User: The target is a DUF302 domain-containing protein from Sulfobacillus.

Target sequence: MSPIEKIEISRPAAELVNDFTHWLEGKGIIVYAVVHHTEDMKARGIDPQIDAWTVIFGNPTLGAAFLEDSSDVVVDIPLRLGLYQKEEGETVVVRRYMEELFADYQVPSLVVKSRKADGLIDQWIALMKGFNRFINLYL

Starting binder: SSRERYVRMVARFEAESRQFARRYGESAEFLDLMIQALEDDADSSERERNSMVAMIKSIVRELRRRARRRPIRDFFTRLLEILQ

Predicted starting complex, target first:
């Protein structure tokens, strides 16, 4: 099972979701869904004491490239980013690496293609990590 | 051209950032990260360049909001003007 990476960002989760989705759309990446788990739970009378989100995204060109190498990959696409907030203004961003997840298919070209998808998420994460380090210098 | 204007904008962003880092002794690491992100998109589509600019603007606005010292806020204001 691929490891989970968690990144702490001192911004509200809803704000990060909006920034991430707008950035993706500007790059021509489709945001297929934004699942606001907490809102769905509250609508059913459940208060989880957490604000939790999943962003589901990709594009047909990348999806086609993965499916070319393995039809079974349909269970592991589109791509996902998780975000949750337990305290106001403090978000944990949660991701897996597609390279590790796709290694289980035992198709080398699929692993190579997955690095491009990971690179997209890596770029956004690097900016958010840098933001967090920079604000700590001014506290 | 659109690409040429973008490249000139990135050069201005870089020059301003390096001047700030030298004068105030602040960590250049994050400034370099933003510069690199902008430079990496120089050969991207106009839409992709605009998306990166919007992301960097969002980051810089939040940094400006949190800055407590006037010279730091003024620096971020100048960066936002350059990103216009």
């Amino acid at each position: 099972m691929s490891p989970i990476e968690k990144i702490e960002i001192s911004r509200p989760a809803a704000e990060l979701v909006n920034d991430f989705t707008h950035w993706l759309e500007g790059k021509g990446i489709i945001v297929y869904a934004v699942v606001h788990h907490t809102e769905d739970m509250k609508a059913r009378g459940i208060d989880p004491q957490i604000d939790a989100w999943t962003v589901i995204f990709g594009n047909p060109t990348l999806g086609a490239a993965f499916l070319e190498d393995s039809s079974d990959v349909v269970v592991d696409i589109p791509l996902r980013l998780g975000l949750y907030q337990k305290e106001e203004g403090e978000t944990v961003v949660v991701r897996r690496y597609m390279e590790e997840l796709f290694a289980d298919y035992q198709v080398p070209s699929l692993v190579v293609k997955s690095r491009k998808a990971d690179g997209l998420i890596d770029q956004w994460i690097a900016l958010m990590k840098g933001f967090n380090r920079f604000i700590n210098l001014y506290l | 051209s659109s690409r040429e204007r973008y490249v000139r904008m990135v050069a201005r962003f870089e020059a301003e950032s390096r001047q700030f880092a030298r004068r105030y002794g602040e960590s250049a690491e994050f400034l370099d990260l933003m510069i690199q992100a902008l430079e990496d998109d120089a050969d991207s589509s106009e839409r992709e360049r605009n998306s990166m600019v919007a992301m960097i603007k969002s980051i810089v606005r939040e940094l400006r909001r949190r800055a407590r010292r006037r010279p730091i806020r003024d620096f971020f204001t100048r960066l936002l003007e350059i990103l216009q």

Reply: All structures and outcomes here are computed predictions, with no laboratory measurement behind them.

User: What does Glu48→Gly do in the binder's third helix?

Reply: The modelled interaction stays about the same. Glu48 rests against target Lys27, whereas glycine makes a backbone-to-backbone hydrogen bond with target Gly26. The glutamate side chain seems dispensable, and the starting design remains the parent.

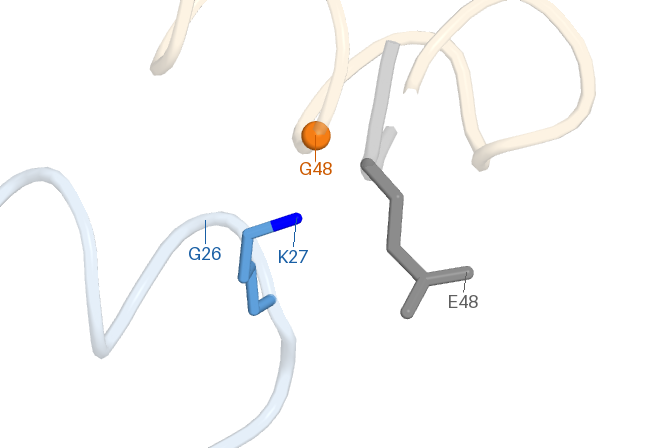
Glu48→Gly beside target Gly26 and Lys27, with the old side chain gray, the new one orange and target residues blue. The close-ups each come from a single predicted structure, whose polar contacts are dashed; only those that persist from model to model count as bonds in the text.

User: And Phe30→Tyr, in helix 2?

Reply: There is no real change in predicted strength. Both rings lie against target Leu127, Gly130, Phe131 and Phe134, a largely hydrophobic patch. Tyrosine adds a hydrogen bond to that leucine's backbone without evident benefit, so Phe30 stays.

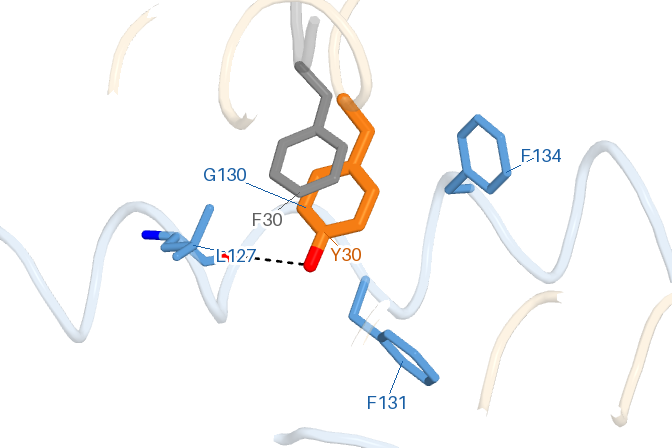
Phe30→Tyr with target Leu127, Gly130, Phe131 and Phe134.

User: What about Ala37→Thr + Ser51→Ala?

Reply: The modelled interaction gets stronger, making this the new parent. In helix 2, Ala37 grazes target Leu127, and threonine also brushes target Gln123. In helix 3, alanine gives up Ser51's hydrogen bond to the backbone of target Trp23 but still touches target Gly26. Alanine favors helices, which might help, though neither mutation can be credited separately.

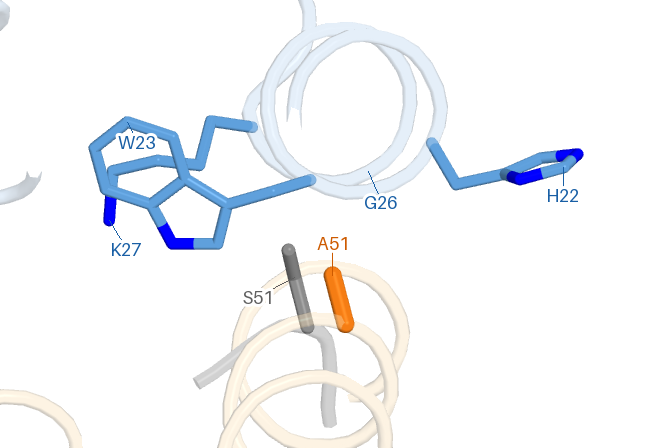
Ser51→Ala near target His22, Trp23, Gly26 and Lys27.

User: How does Glu62→Ser fare in helix 3?

Reply: It strengthens the modelled interaction and is carried forward. Glu62 holds its negative charge close to target Glu15. Serine removes that pairing while keeping contact with target Phe131, and binder Arg65 now forms a salt bridge with the target glutamate. Relief of charge repulsion is the likely reason.

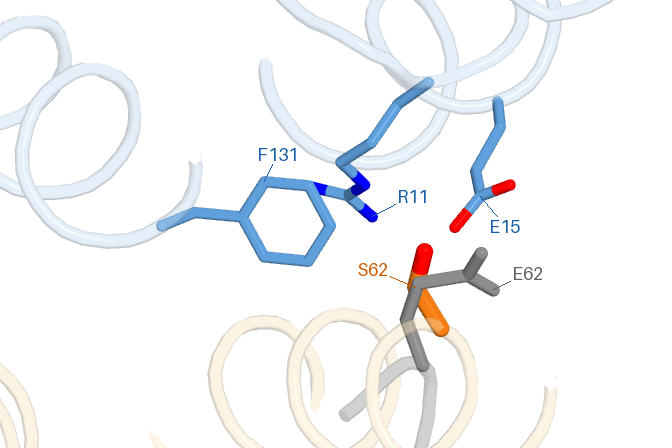
Glu62→Ser with target Arg11, Glu15 and Phe131.

User: What happens with Arg47→Asn + Glu48→Tyr, both in helix 3?

Reply: The modelled interaction becomes much weaker, and the parent stands. Arg47 lies against target Gly26, which the shorter asparagine hardly reaches. Tyr48 keeps the glutamate's contact with target Lys27, hydrogen-bonds to its backbone and also meets target Gly26. Lost arginine packing or the bulky ring could be responsible; this variant cannot separate them.

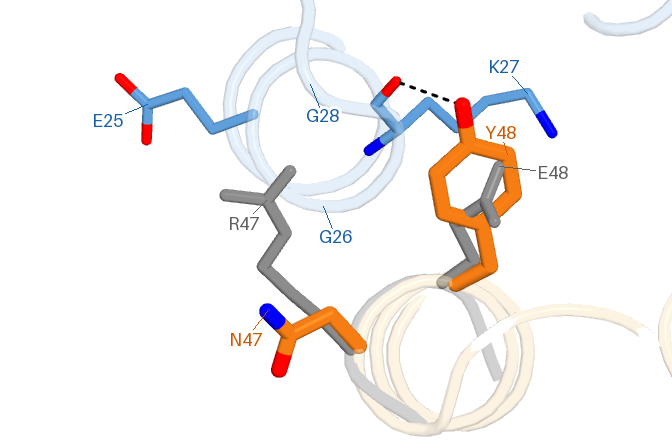
Arg47→Asn + Glu48→Tyr beside target Glu25, Gly26, Lys27 and Gly28.

User: And Ala67→Gly, in the loop after helix 3?

Reply: A weaker modelled interaction results, so Ala67 stays. Alanine only skims target Leu139, and glycine has no lasting contact. The binder also shifts on the target, separating binder Met52 from target Trp23 among other rearrangements. Glycine's flexibility may loosen the loop that positions the helix.

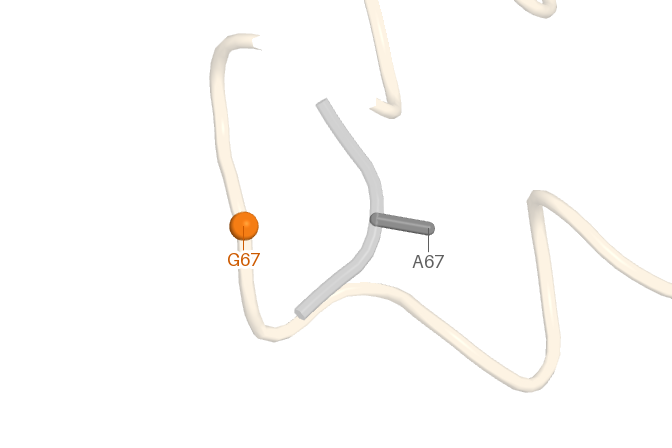
Ala67→Gly, with the old binder laid onto the new pose and no target residue close enough to draw.

User: What does Leu63→Tyr do in helix 3?

Reply: Predicted strength holds roughly level, and leucine is retained. Leu63 nestles against target Phe131, Phe134 and Leu139. Tyrosine keeps only the first of these and hydrogen-bonds to its backbone. Binder Phe30 loses some packing while binder Asp41 gains a salt bridge to target Lys27, so the changes may cancel.

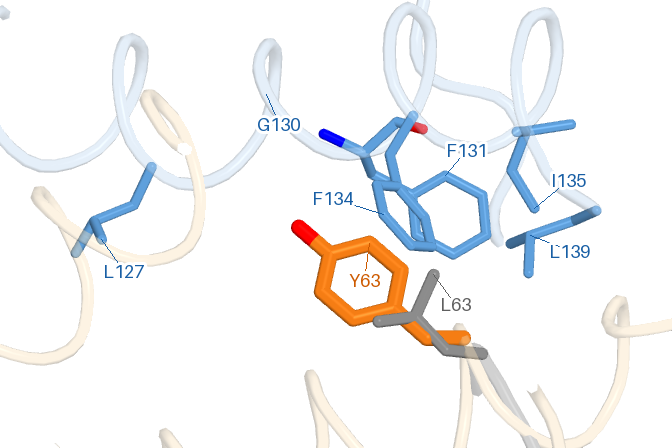
Leu63→Tyr among target Phe131, Phe134, Ile135 and Leu139.

User: How about Ser58→Asn + Arg66→His, in the same helix?

Reply: Together they leave the modelled interaction much as it was, and neither is kept. Ser58 hydrogen-bonds to target Arg11, Glu15 and Asp19, while asparagine bonds only to the aspartate. His66 preserves arginine's contact with target Ile135 and adds target Ser10. A loss at one position could be masking a gain at the other.

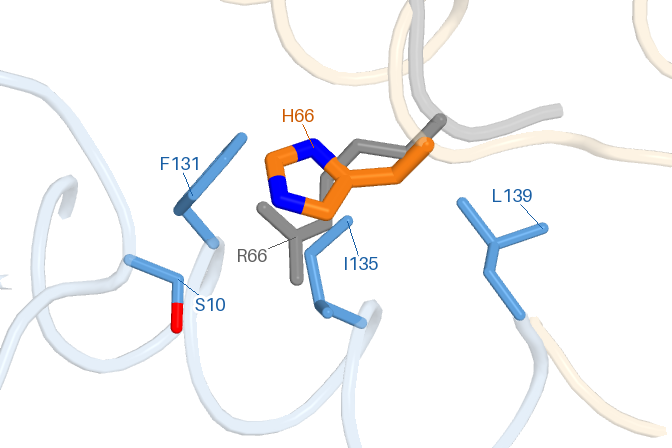
Arg66→His with target Ser10, Phe131, Ile135 and Leu139.

User: What comes of Glu26→Gly + Ser62→Glu?

Reply: The pair weakens the modelled interaction and is dropped. In helix 2, glycine replaces Glu26's packing against target Tyr138 with a backbone hydrogen bond. Glu62 again brings like charge near target Glu15, and binder Arg65 loses its salt bridge there. Given the earlier gain from serine, renewed repulsion is the likelier cause.

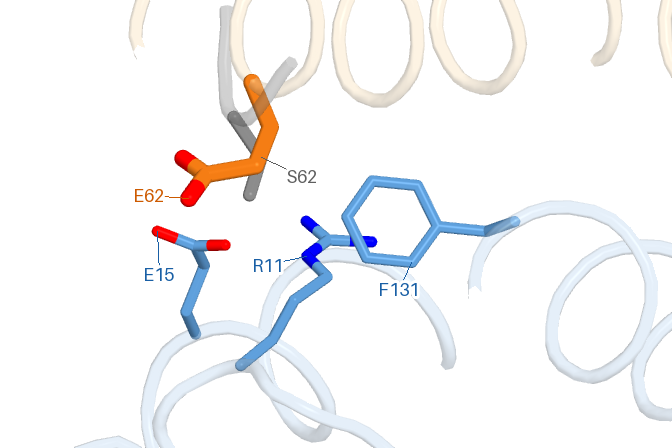
Ser62→Glu near target Arg11, Glu15 and Phe131.

User: And Ser58→Lys?

Reply: The modelled interaction is far weaker, so serine stays. Lysine forms a salt bridge with target Asp19 but forfeits serine's hydrogen bonds to target Arg11 and Glu15. A long, positive side chain probably fits poorly in a polar site that includes an arginine, even with an acidic partner available.

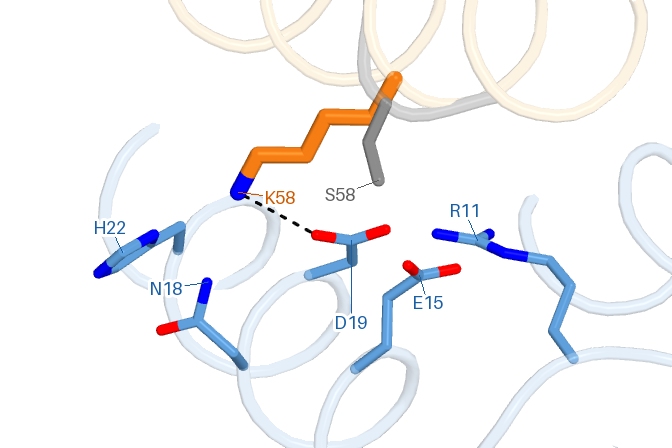
Ser58→Lys with target Arg11, Glu15, Asp19 and His22.

User: What does Arg66→His do alone?

Reply: It yields a stronger modelled interaction and becomes the parent. Arginine lies against target Ile135; histidine also reaches target Ser10, Phe131 and Leu139, and hydrogen-bonds to the serine's backbone. A compact ring with polar nitrogens seems suited to this mixed surface. The result also suggests that Asn58 cancelled the benefit earlier.

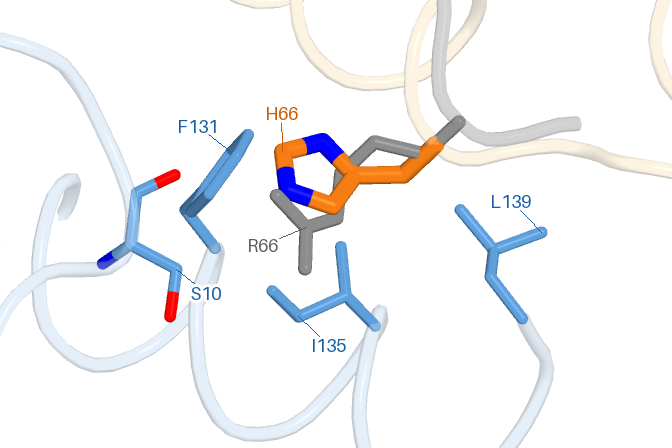
Arg66→His beside target Ser10, Phe131, Ile135 and Leu139.

User: What about Met52→Ile, in helix 3?

Reply: The modelled interaction weakens sharply, and methionine remains. Met52 presses against target Trp23, which isoleucine only brushes. Binder Ser27 and Phe76 also lose contact with target Tyr138 and Phe134, respectively. Methionine's long, flexible chain probably reaches the tryptophan in a way that shorter, branched isoleucine cannot.

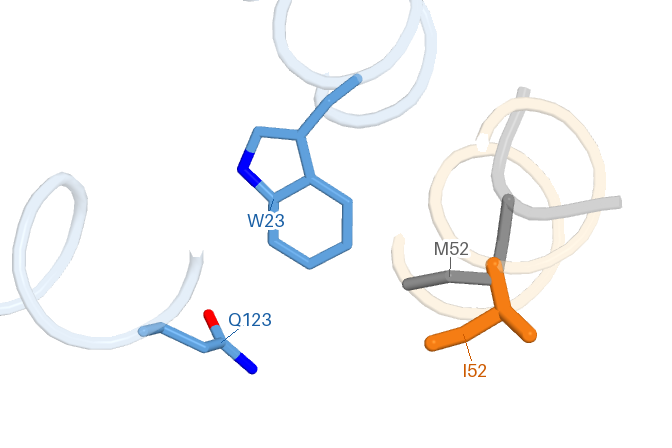
Met52→Ile near target Trp23 and Gln123.

User: And Glu48→Gln + Met52→Ile?

Reply: This variant has a much weaker modelled interaction and is set aside. Glutamine, like Glu48, only grazes target Gly26 and Lys27. Ile52 again falls short of target Trp23, while binder Met55 and Ile59 lose their packing against target Trp124 and Met128, respectively. Isoleucine's effect alone is enough to account for the drop.

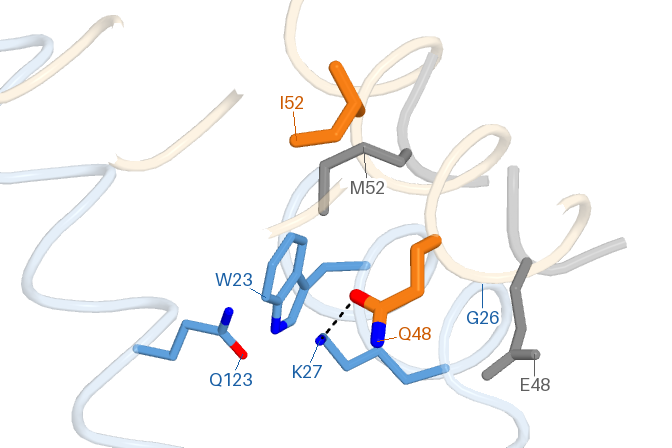
Glu48→Gln + Met52→Ile with target Trp23, Gly26, Lys27 and Gln123.

User: How does Phe30→Met + Ser62→Gln turn out?

Reply: Predicted strength is essentially unchanged, as is the parent. Methionine covers the same hydrophobic patch as Phe30, so a ring may be optional there. Gln62 keeps serine's contacts with target Arg11 and Phe131 and hydrogen-bonds to target Glu15. This fits the idea that glutamate's drawback is charge more than size.

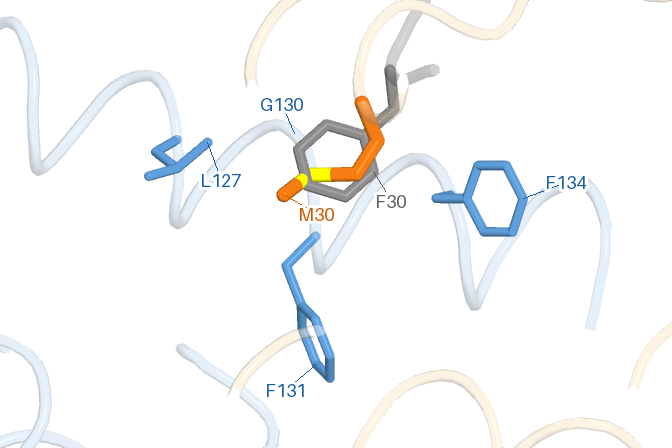
Phe30→Met against target Leu127, Gly130, Phe131 and Phe134.

User: What about Ala28→Lys + Asp41→Met, both in helix 2?

Reply: The modelled interaction grows stronger, and both mutations join the parent. Neither Ala28 nor Lys28 touches the target consistently. Nor does Asp41 in this parent, but methionine settles against target Gly26, where the absence of a side chain leaves room. Binder Phe20 and Tyr24 also gain contacts with target Phe134 and Tyr138, respectively. Added nonpolar packing may explain the gain, but the mutations' shares are unknown.

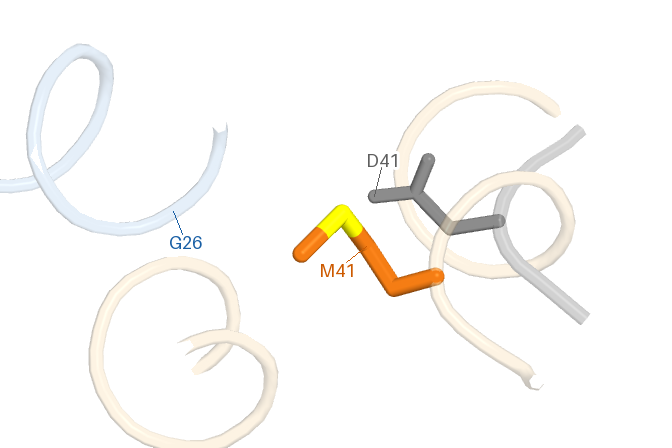
Asp41→Met beside target Gly26.

User: And Glu26→Gly + Glu48→Gln?

Reply: No clear difference appears in the modelled interaction, so neither is adopted. Glycine loses Glu26's packing against target Leu137 and Tyr138 but keeps the backbone hydrogen bond to the tyrosine. Gln48 touches target Gly26 as glutamate does and adds a hydrogen bond to its backbone, with no net benefit.

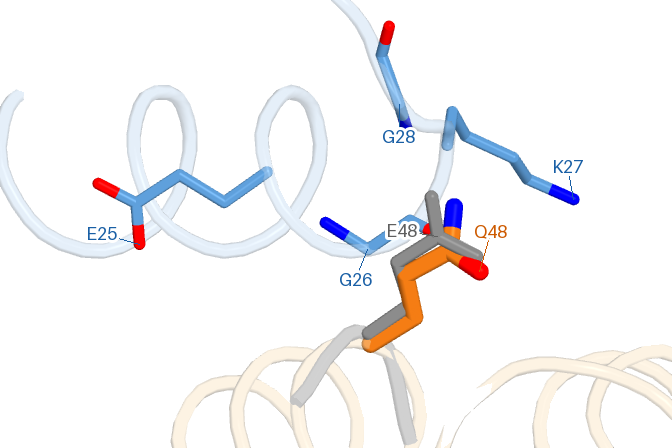
Glu48→Gln near target Glu25, Gly26, Lys27 and Gly28.

User: What does Glu26→Gly do by itself?

Reply: The modelled interaction is about as strong as the parent's, which is kept. Side-chain packing against target Leu137 and Tyr138 again disappears, while the backbone hydrogen bond survives. This tolerance supports attributing the earlier drop with Glu26→Gly + Ser62→Glu to position 62, although the parent differed then.

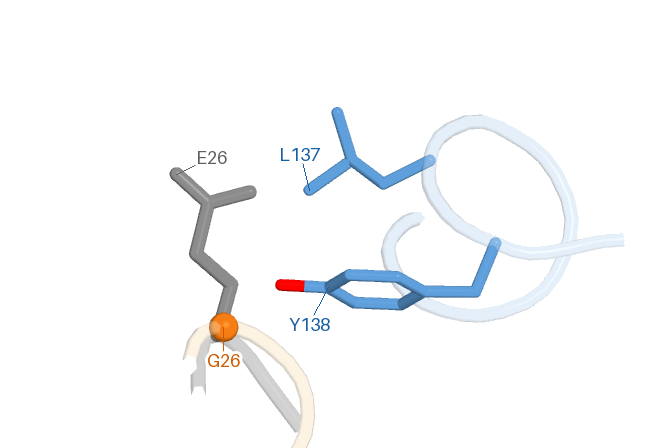
Glu26→Gly with target Leu137 and Tyr138.

User: Which design is best overall?

Reply: The one carrying Ala28→Lys + Ala37→Thr + Asp41→Met + Ser51→Ala + Glu62→Ser + Arg66→His. Its modelled interaction is far stronger than the starting design's, and its interface is predicted with confidence.

Final binder: SSRERYVRMVARFEAESRQFARRYGESKEFLDLMIQTLEDMADSSERERNAMVAMIKSIVRSLRRHARRRPIRDFFTRLLEILQ

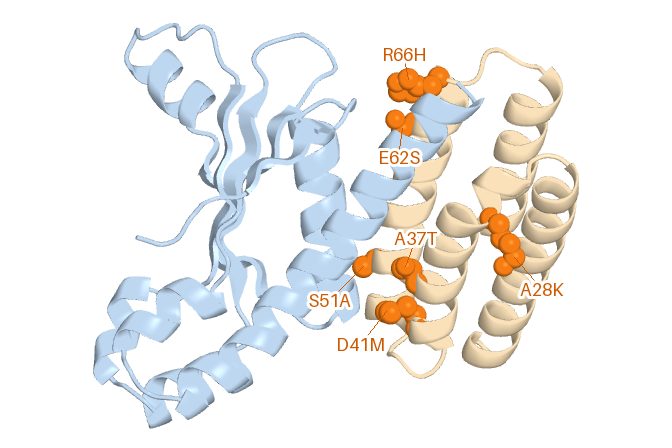
The final complex, with the target pale blue, the binder pale orange and side chains that differ from the start as orange spheres.

User: What does this target want from a binder?

Reply: The predictions favor hydrophobic coverage of two areas. Binder Phe20, Phe30, Leu63 and Phe76 gather around target Phe131 and Phe134, with tyrosine tolerated at 30 or 63. Binder Met52 and Met55 cover target Trp23, and position 52 appears to need methionine's reach. Nearby, binder Ile59 meets target Met128, and binder Met41 meets target Gly26.

Around target Arg11, Glu15 and Asp19, they favor a small hydrogen-bonding serine at binder position 58, an uncharged residue at 62 and Arg65 for the salt bridge. Histidine is preferred to arginine at 66. Binder residues 24, 26 and 27 hold target Tyr138 partly through backbone hydrogen bonds, and the glutamates at binder positions 26 and 48 can each give way to glycine.

The binder changes to avoid, by these predictions, are isoleucine at 52, lysine at 58, glutamate at 62, glycine at 67 and the combination of Asn47 with Tyr48.